# Shaping a minibinder against a BrnT family toxin

The target is a BrnT family toxin, the toxic half of a bacterial toxin–antitoxin pair. Its site spans a loop near the N-terminus, an exposed strand and neighboring helices, mixing hydrophobic and charged side chains.

Target sequence: MTRHSKKRLFPEPIEFDWDEGNADKNWIRHHVSQNEAEFVFFNEPKFVFNDATHSKNEKRFVCLGKTRQGRHLFVSFIIREQKIRVISARDMTTKEHQEFDKYEKENS

Starting binder, 79 residues: RPKLFFFLFDSKEEAEKVKKKLKEEFKDKLEKGKIKIQIHSYRQPFFDLEGKPKILMTVVVSPDFPEEDIEKIYEIVEN

Computed backbone of the complex, before any changes:
Amino acid sequence: MTRHSKKRLFPEPIEFDWDEGNADKNWIRHHVSQNEAEFVFFNEPKFVFNDATHSKNEKRFVCLGKTRQGRHLFVSFIIREQKIRVISARDMTTKEHQEFDKYEKENS
Amino acid sequence: RPKLFFFLFDSKEEAEKVKKKLKEEFKDKLEKGKIKIQIHSYRQPFFDLEGKPKILMTVVVSPDFPEEDIEKIYEIVEN
């Protein structure tokens, strides 16, 4: 029996889905660039989990992490057509920052 | 540009075993920051696109990571 291929959430390395619908809104709303939002996924530490509050039609996920300059971001995303589509990228709230620090300590 | 992989496992024990194998295979590259490996076990189970509970592992490799080493990552994870 062959090894199960379901171990990949994506068949290839991750790519990001940016178009006119999401390209500028996080800059306009929160002053977060595409590069900042993407960098969080490649940096450590980061914490990825499901966002249960929006799961009716599309599974939503959250990545908590830091930009190159140390900015603490909350990045909400979905997976569409095998790519990461960023929905919202903003600074962490105080409570989110506290959870990030707690998790970082527990896994350090 | 770095490459990012999302791998799913049925248990934390399985994910930790694979992480150990990856660390052994890529010890020098890990020390140089060319590969980063993280298991995500935040408060709740991670659910895949079908709603099944899984353990998520993320792997990030540097832009110059050799393709033959990427194949080793796949072999270790999937075998």

All structures here are predicted, and every verdict on binding is computed from their interfaces rather than measured. Each design mutates the template, meaning the best binder so far, and is compared with it.

## 1. What do Asp48Glu and Leu56Glu do?

The binder's loop residue Asp48 grazes target Lys59, while Leu56, on its third strand, rests against target Val48. The design ranks far worse and is set aside. No reliable pose emerges, so new contacts are unknown. Putting a charge against a hydrophobic valine is a plausible cause, though neither mutation is tested alone.

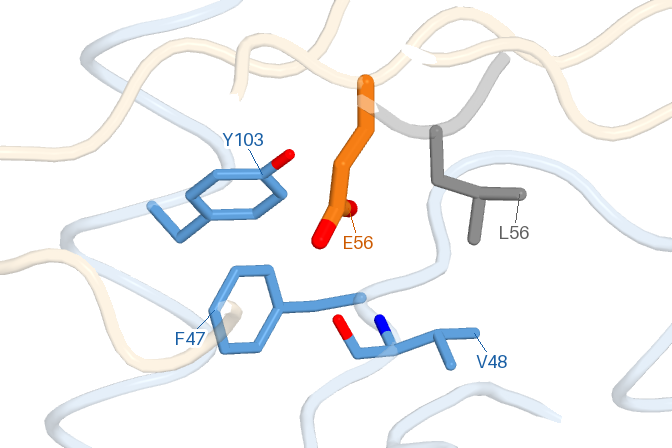
Leu56Glu with target Phe47, Val48 and Tyr103; close-ups show the old side chain in gray, the new in orange and target residues in blue. Dashes in these pictures mark polar contacts in a single prediction; only those that persist from model to model count as bonds in the text.

## 2. How do Phe5Tyr and Leu49Tyr fare?

On the binder's first strand, Phe5 lies against target Pro13. Its loop residue Leu49 contacts target Leu9, Phe61 and Ile79. The ranking is essentially unchanged, and the template stays. Tyr5 keeps the proline contact. Tyr49 holds only target Leu9, adding a hydrogen bond to its backbone, while binder Phe46 picks up Leu9, Val48 and Ile79. Two hydrogen bonds disappear elsewhere, so gains and losses may cancel.

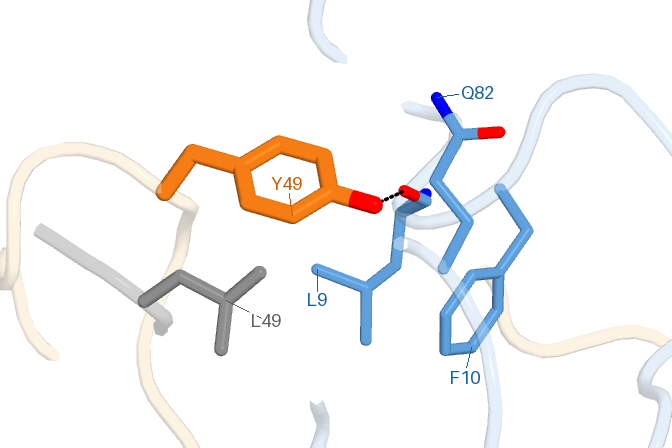
Leu49Tyr with target Leu9, Phe10 and Gln82, the old binder overlaid on the new pose.

## 3. What follows from Lys3Glu and Ser41Ala?

Binder Lys3 leans on target Pro13, and Ser41 has no steady partner. This design is expected to be a weaker binder and is dropped. It docks differently, with Glu3 forming salt bridges to target Arg3 and Arg8. Those attractions apparently do not make up for leaving the original pose.

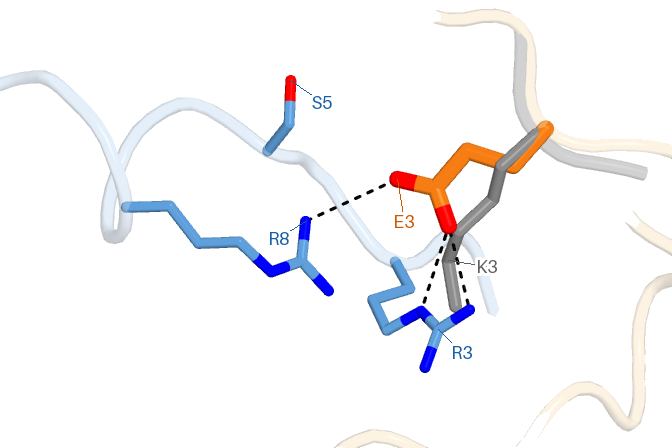
Lys3Glu with target Arg3, Ser5 and Arg8, the old binder overlaid on the new pose.

## 4. Do Pro45Asn and Ile76Val matter?

Binder Pro45, in a loop, brushes target Asn50; Ile76, in the second helix, makes no lasting contact. The design ranks about level, leaving the template in place. Neither new residue engages the target. A salt bridge and two backbone hydrogen bonds vanish elsewhere, with little apparent cost.

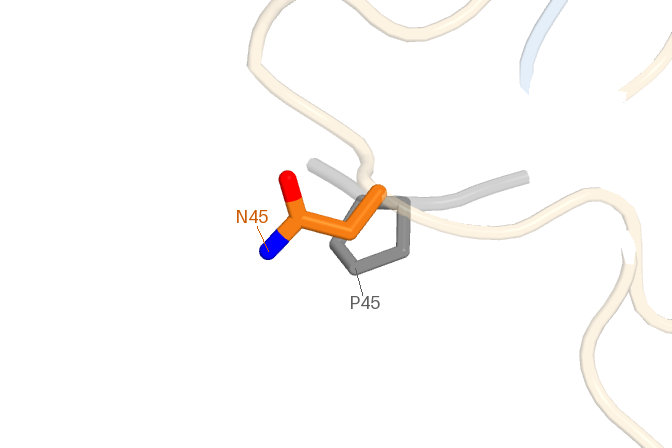
Pro45Asn, with no target residue near enough to draw.

## 5. What about Lys3Pro and Leu56Phe?

These mutations replace the binder's strand residues touching target Pro13 and Val48, respectively. They are predicted to destabilize the complex greatly and are not kept. No pose can be trusted. Proline lacks the backbone NH used in strand pairing, and phenylalanine may crowd the space leucine fills; either could be responsible.

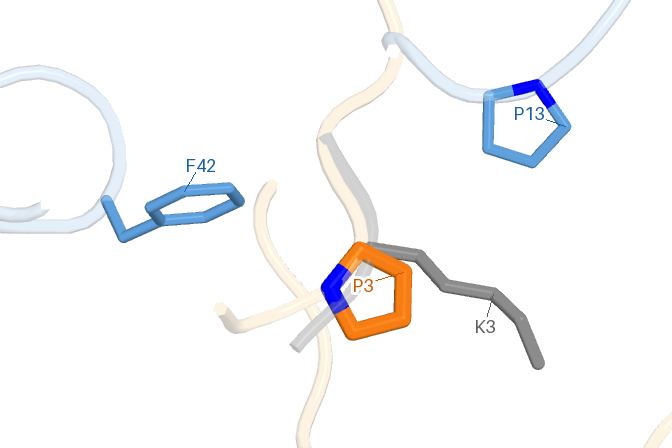
Lys3Pro with target Pro13 and Phe42, the variant overlaid on the template's pose.

## 6. How does the binder take Glu14Arg and Glu78Val?

The binder's helical Glu14 and Glu78 form salt bridges with target Lys7 and Arg8, respectively. A much weaker binder is expected, so the template stands. The docking is too uncertain to read, but removing two acids and adding a base probably suits this positively charged loop poorly.

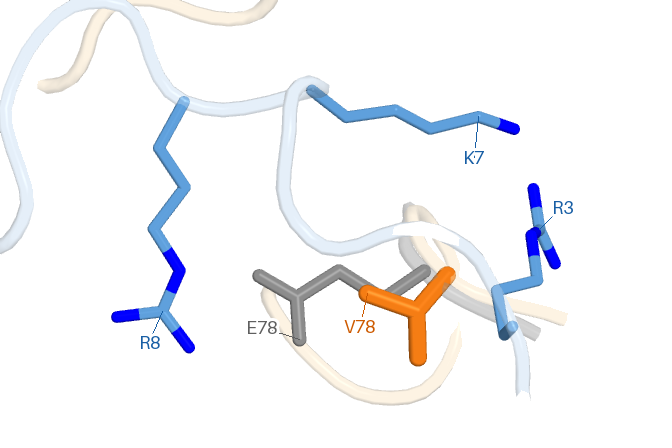
Glu78Val with target Arg3, Lys7 and Arg8, the variant overlaid on the template's pose.

## 7. What happens with Tyr42Ile and Thr58Tyr?

Binder Tyr42 sits against target Phe49 and Tyr103 and hydrogen-bonds to Glu99. Thr58, on the third strand, touches target Lys46. The pair ranks worse and is discarded. Ile42 adds target Phe47 but cannot bond to Glu99, and Tyr58 reaches target Val48. Binder Gln38 and His40 lose contacts with target Lys46, perhaps crowded by the new ring, and binder Arg43 comes near the like charge of target Lys102.

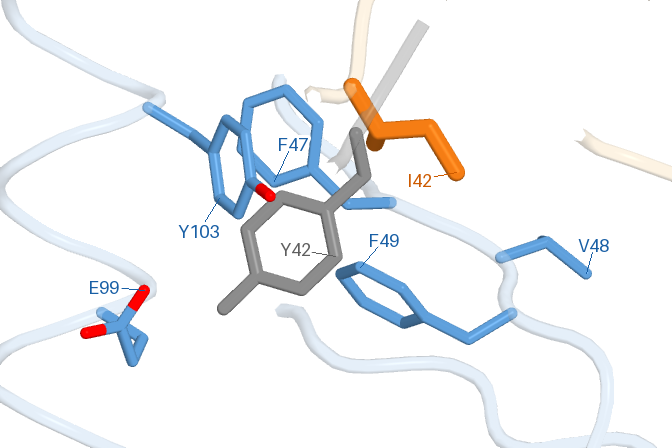
Tyr42Ile with target Phe47, Val48, Phe49, Glu99 and Tyr103.

## 8. What do Leu8Gln, Phe46Leu, Val60Ile and Glu78Asp do together?

Binder Leu8 pairs its backbone with target Lys7 and touches Leu9. Binder Phe46, Val60 and Glu78 meet target Phe61, Phe42 and Arg8, respectively. The combination is predicted to destabilize the complex and is left behind. Gln8 gives up target Leu9 for contacts with Lys6 and Lys7. The other three keep their partners, with Leu46 adding target Phe49 and Asp78 adding Ser5. Lost hydrophobic packing at position 8 is one possible cause.

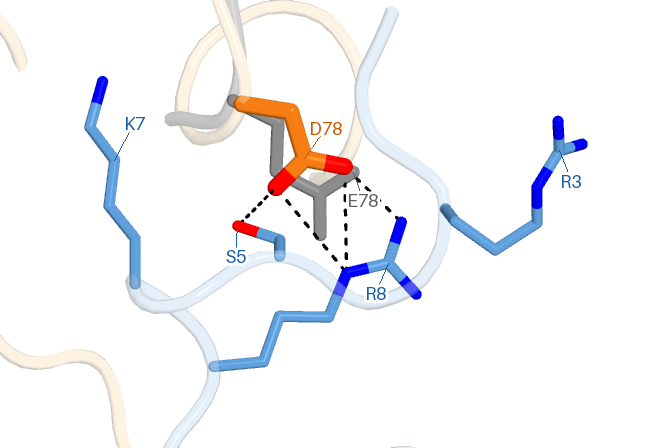
Glu78Asp with target Arg3, Ser5, Lys7 and Arg8.

## 9. Where do Ile39Leu, His40Gln, Gln44Ala and Glu78Asp lead?

Binder Ile39 and Gln44 have no steady partners. His40 contacts target Lys46 and Val48, bonding to both backbones, and Glu78 pairs with target Arg8. The design is expected to be a stronger binder and becomes the template.

Leu39's backbone now bonds to target Asn107. Gln40 keeps the Val48 bond and lies against target Phe47, while Ala44 meets target Phe49 and Tyr103 as binder Tyr42 leaves them. Asp78 only grazes the target's arginines. The binder's loop seems to settle better against the target's C-terminal helix, though no single mutation can be credited.

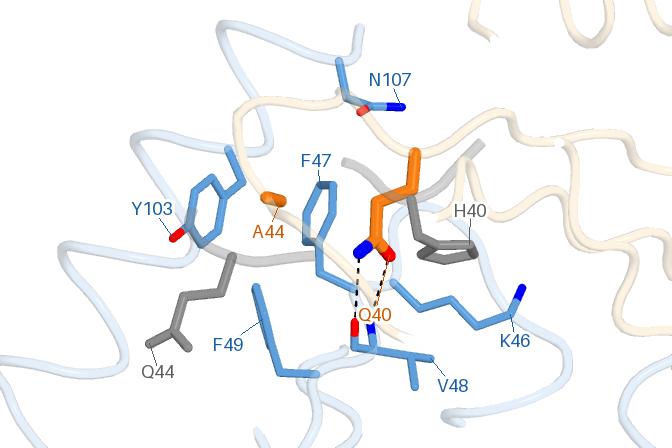
His40Gln and Gln44Ala with target Lys46, Phe47, Val48, Phe49, Tyr103 and Asn107.

## 10. What comes of Leu4Val, Gln38Phe, Phe46Leu and Lys54Tyr?

Binder Leu4 nestles among target Ile14, Phe41 and Phe42. Gln38 touches target Glu44 and bonds to the Lys46 backbone. Phe46 contacts target Leu9, Val48, Phe49, Asn50 and Phe61, while Lys54 has no steady partner. The design ranks far worse and is dropped.

The pose shifts. Val4 keeps only a backbone bond to target Ile14, Phe38 loses the hydrogen bond, and Leu46 and Tyr54 scarcely reach the target. Shrinking two hydrophobic anchors probably contributes.

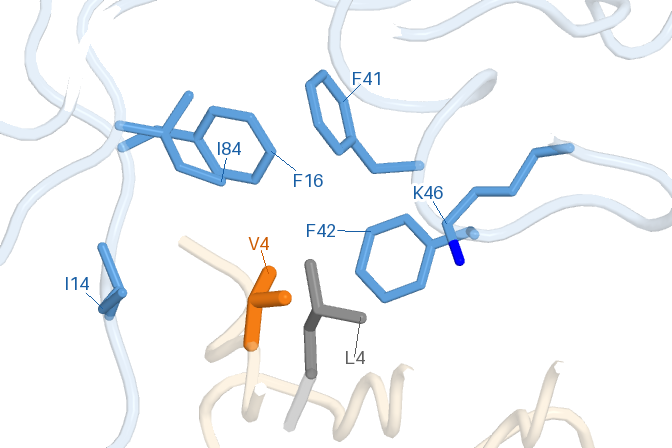
Leu4Val with target Ile14, Phe16, Phe41, Phe42, Lys46 and Ile84.

## 11. How do Phe47Val and Thr58Ser compare?

Binder Phe47 rests on target Asn50 and bonds to it through its backbone. Thr58 both touches and hydrogen-bonds to target Lys46. These mutations are predicted to stabilize the complex and join the template. Both hydrogen bonds survive, and binder Phe6 gains contacts with target Phe41, Lys46 and Val48. The smaller serine may make room for that ring, consistent with the poorer ranking of the Tyr58 design.

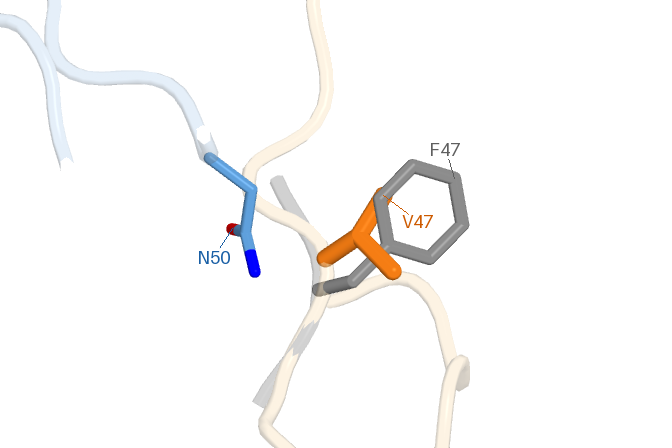
Phe47Val with target Asn50.

## 12. Do Val18Ala and Pro45Lys change anything?

Binder Val18, in the first helix, has no steady target contact, and Pro45 just skims target Phe49. The design ranks better, and both mutations carry forward. Ala18 remains unengaged, and Lys45 only brushes target Phe49 and Asn50. The contacts do not explain the gain.

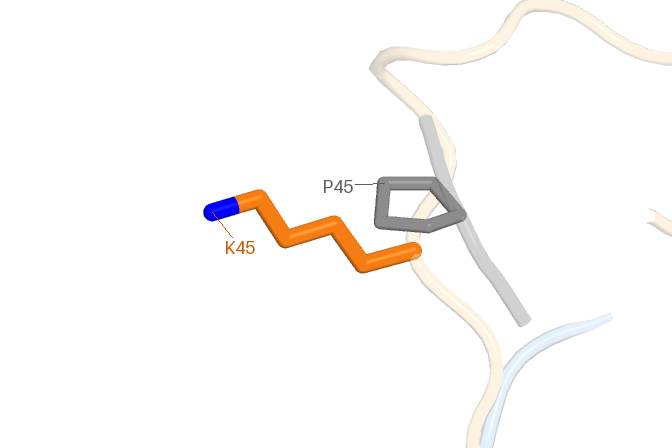
Pro45Lys, with no target residue near enough to draw.

## 13. What is the effect of Leu39Asn and Ser41Asn?

Binder Leu39 and Ser41 both bond to target Asn107 through their backbones, and Ser41 also bonds to target Glu106. Predicted binding is much weaker, so the template is retained. The pose moves, both asparagines barely reach those partners, and binder Ala44 leaves target Tyr103. New backbone bonds to target Lys7 and Leu9 apparently cannot replace the hold on the helix.

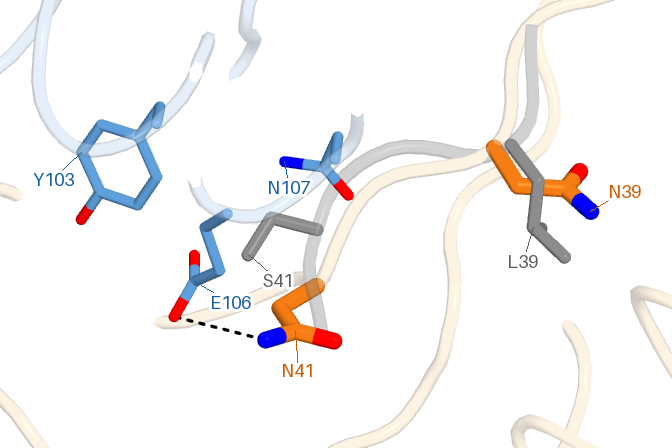
Ser41Asn and Leu39Asn with target Tyr103, Glu106 and Asn107.

## 14. How do Pro2Lys and Tyr74Phe play out?

Binder Pro2 sits on target Phe42, and the helical Tyr74 lies against target Arg3. The design ranks worse and is not adopted. Both contacts persist, and Phe74 adds target Glu12, but binder Asp78 loses a salt bridge to target Arg3. That loss may account for the decline.

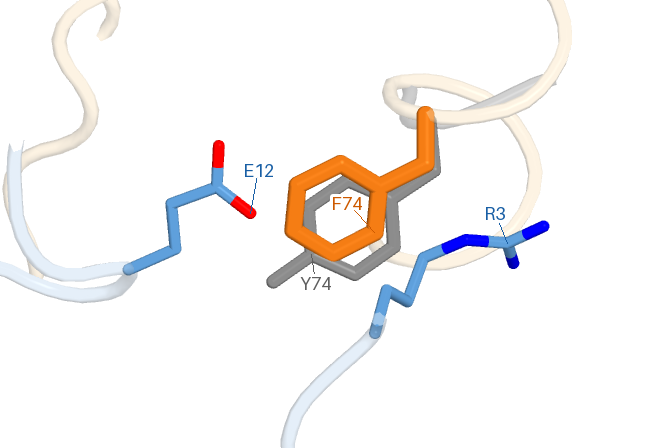
Tyr74Phe with target Arg3 and Glu12.

## 15. What do Phe7Glu and Val77Ala bring?

Binder Phe7 lightly touches target Arg3 and Glu12, and Val77 grazes Arg3. The pair is predicted to destabilize the complex severely and is set aside. Glu7 barely meets target Phe10, and Ala77 has no steady partner. Binder Leu8 loses target Phe10, and Asp78 loses its bridge to target Arg3. The original side chains may brace these neighbors or the binder's fold.

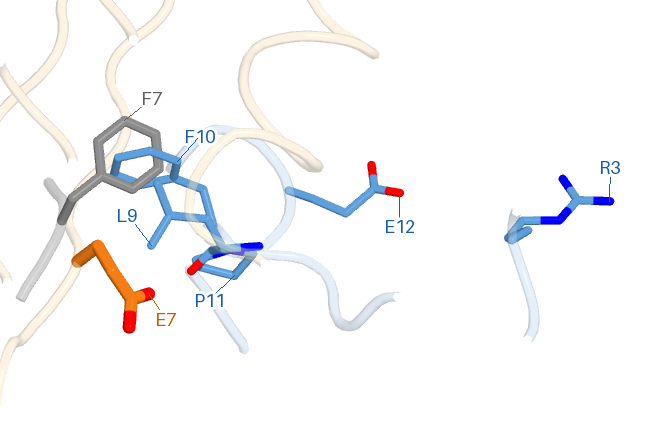
Phe7Glu with target Arg3, Leu9, Phe10, Pro11 and Glu12.

## 16. What happens with Leu8Ile and Leu56Tyr?

Binder Leu8 contacts target Leu9 and Phe10, while Leu56 touches target Phe10 and Val48. The design is expected to be a far weaker binder, and the template stays. In a shifted pose, both new residues lose Phe10, and the binder's first strand gives up contacts with target Pro13 and Ile14. Leucine's shape may matter here, although neither position is ever changed alone.

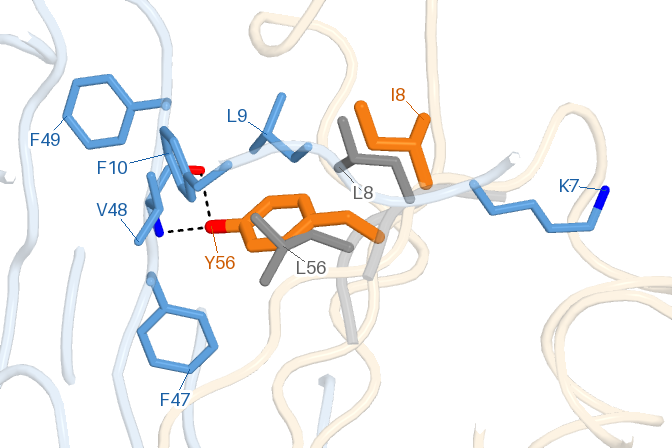
Leu56Tyr and Leu8Ile with target Lys7, Leu9, Phe10, Phe47, Val48 and Phe49.

## What this target wants from a binder

Design 12 is the best overall, ranking far above the start with a confidently predicted interface. It carries Val18Ala, Ile39Leu, His40Gln, Gln44Ala, Pro45Lys, Phe47Val, Thr58Ser and Glu78Asp.

Its sequence: RPKLFFFLFDSKEEAEKAKKKLKEEFKDKLEKGKIKIQLQSYRAKFVDLEGKPKILMSVVVSPDFPEEDIEKIYEIVDN

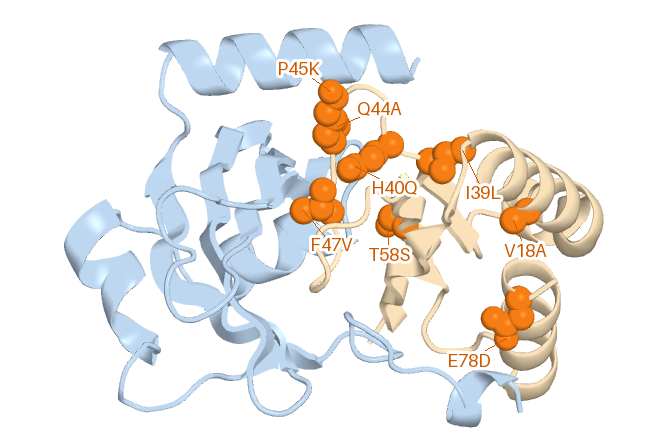
The whole final complex, with the target pale blue, the binder pale orange and side chains that differ from the start as orange spheres.

The predictions favor well-fitted hydrophobic anchors. Binder Leu4 and Phe6 cover target Ile14 and Phe41, Leu8 and Leu56 meet target Phe10, and Phe46 spans the patch around target Val48, Phe49 and Phe61.

Around these, they favor modestly sized polar groups: Gln38 and Gln40 bonding to the target's strand backbone, Ser58 to target Lys46, and Ser41 to target Glu106 and Asn107. Leu39 and the small Ala44 also meet the target's C-terminal helix. Charges are complementary, with binder Asp78 facing target Arg3 and Arg8, Arg1 facing target Glu38, and Arg43 facing target Glu106.

The predictions argue against charged or aromatic replacements for binder Leu56, shrinking Leu4 or Phe46, bulk at position 58, replacing Phe7 with an acid, and removing acids near the target's basic loop. Because mutations always come in groups, each of these preferences remains an inference.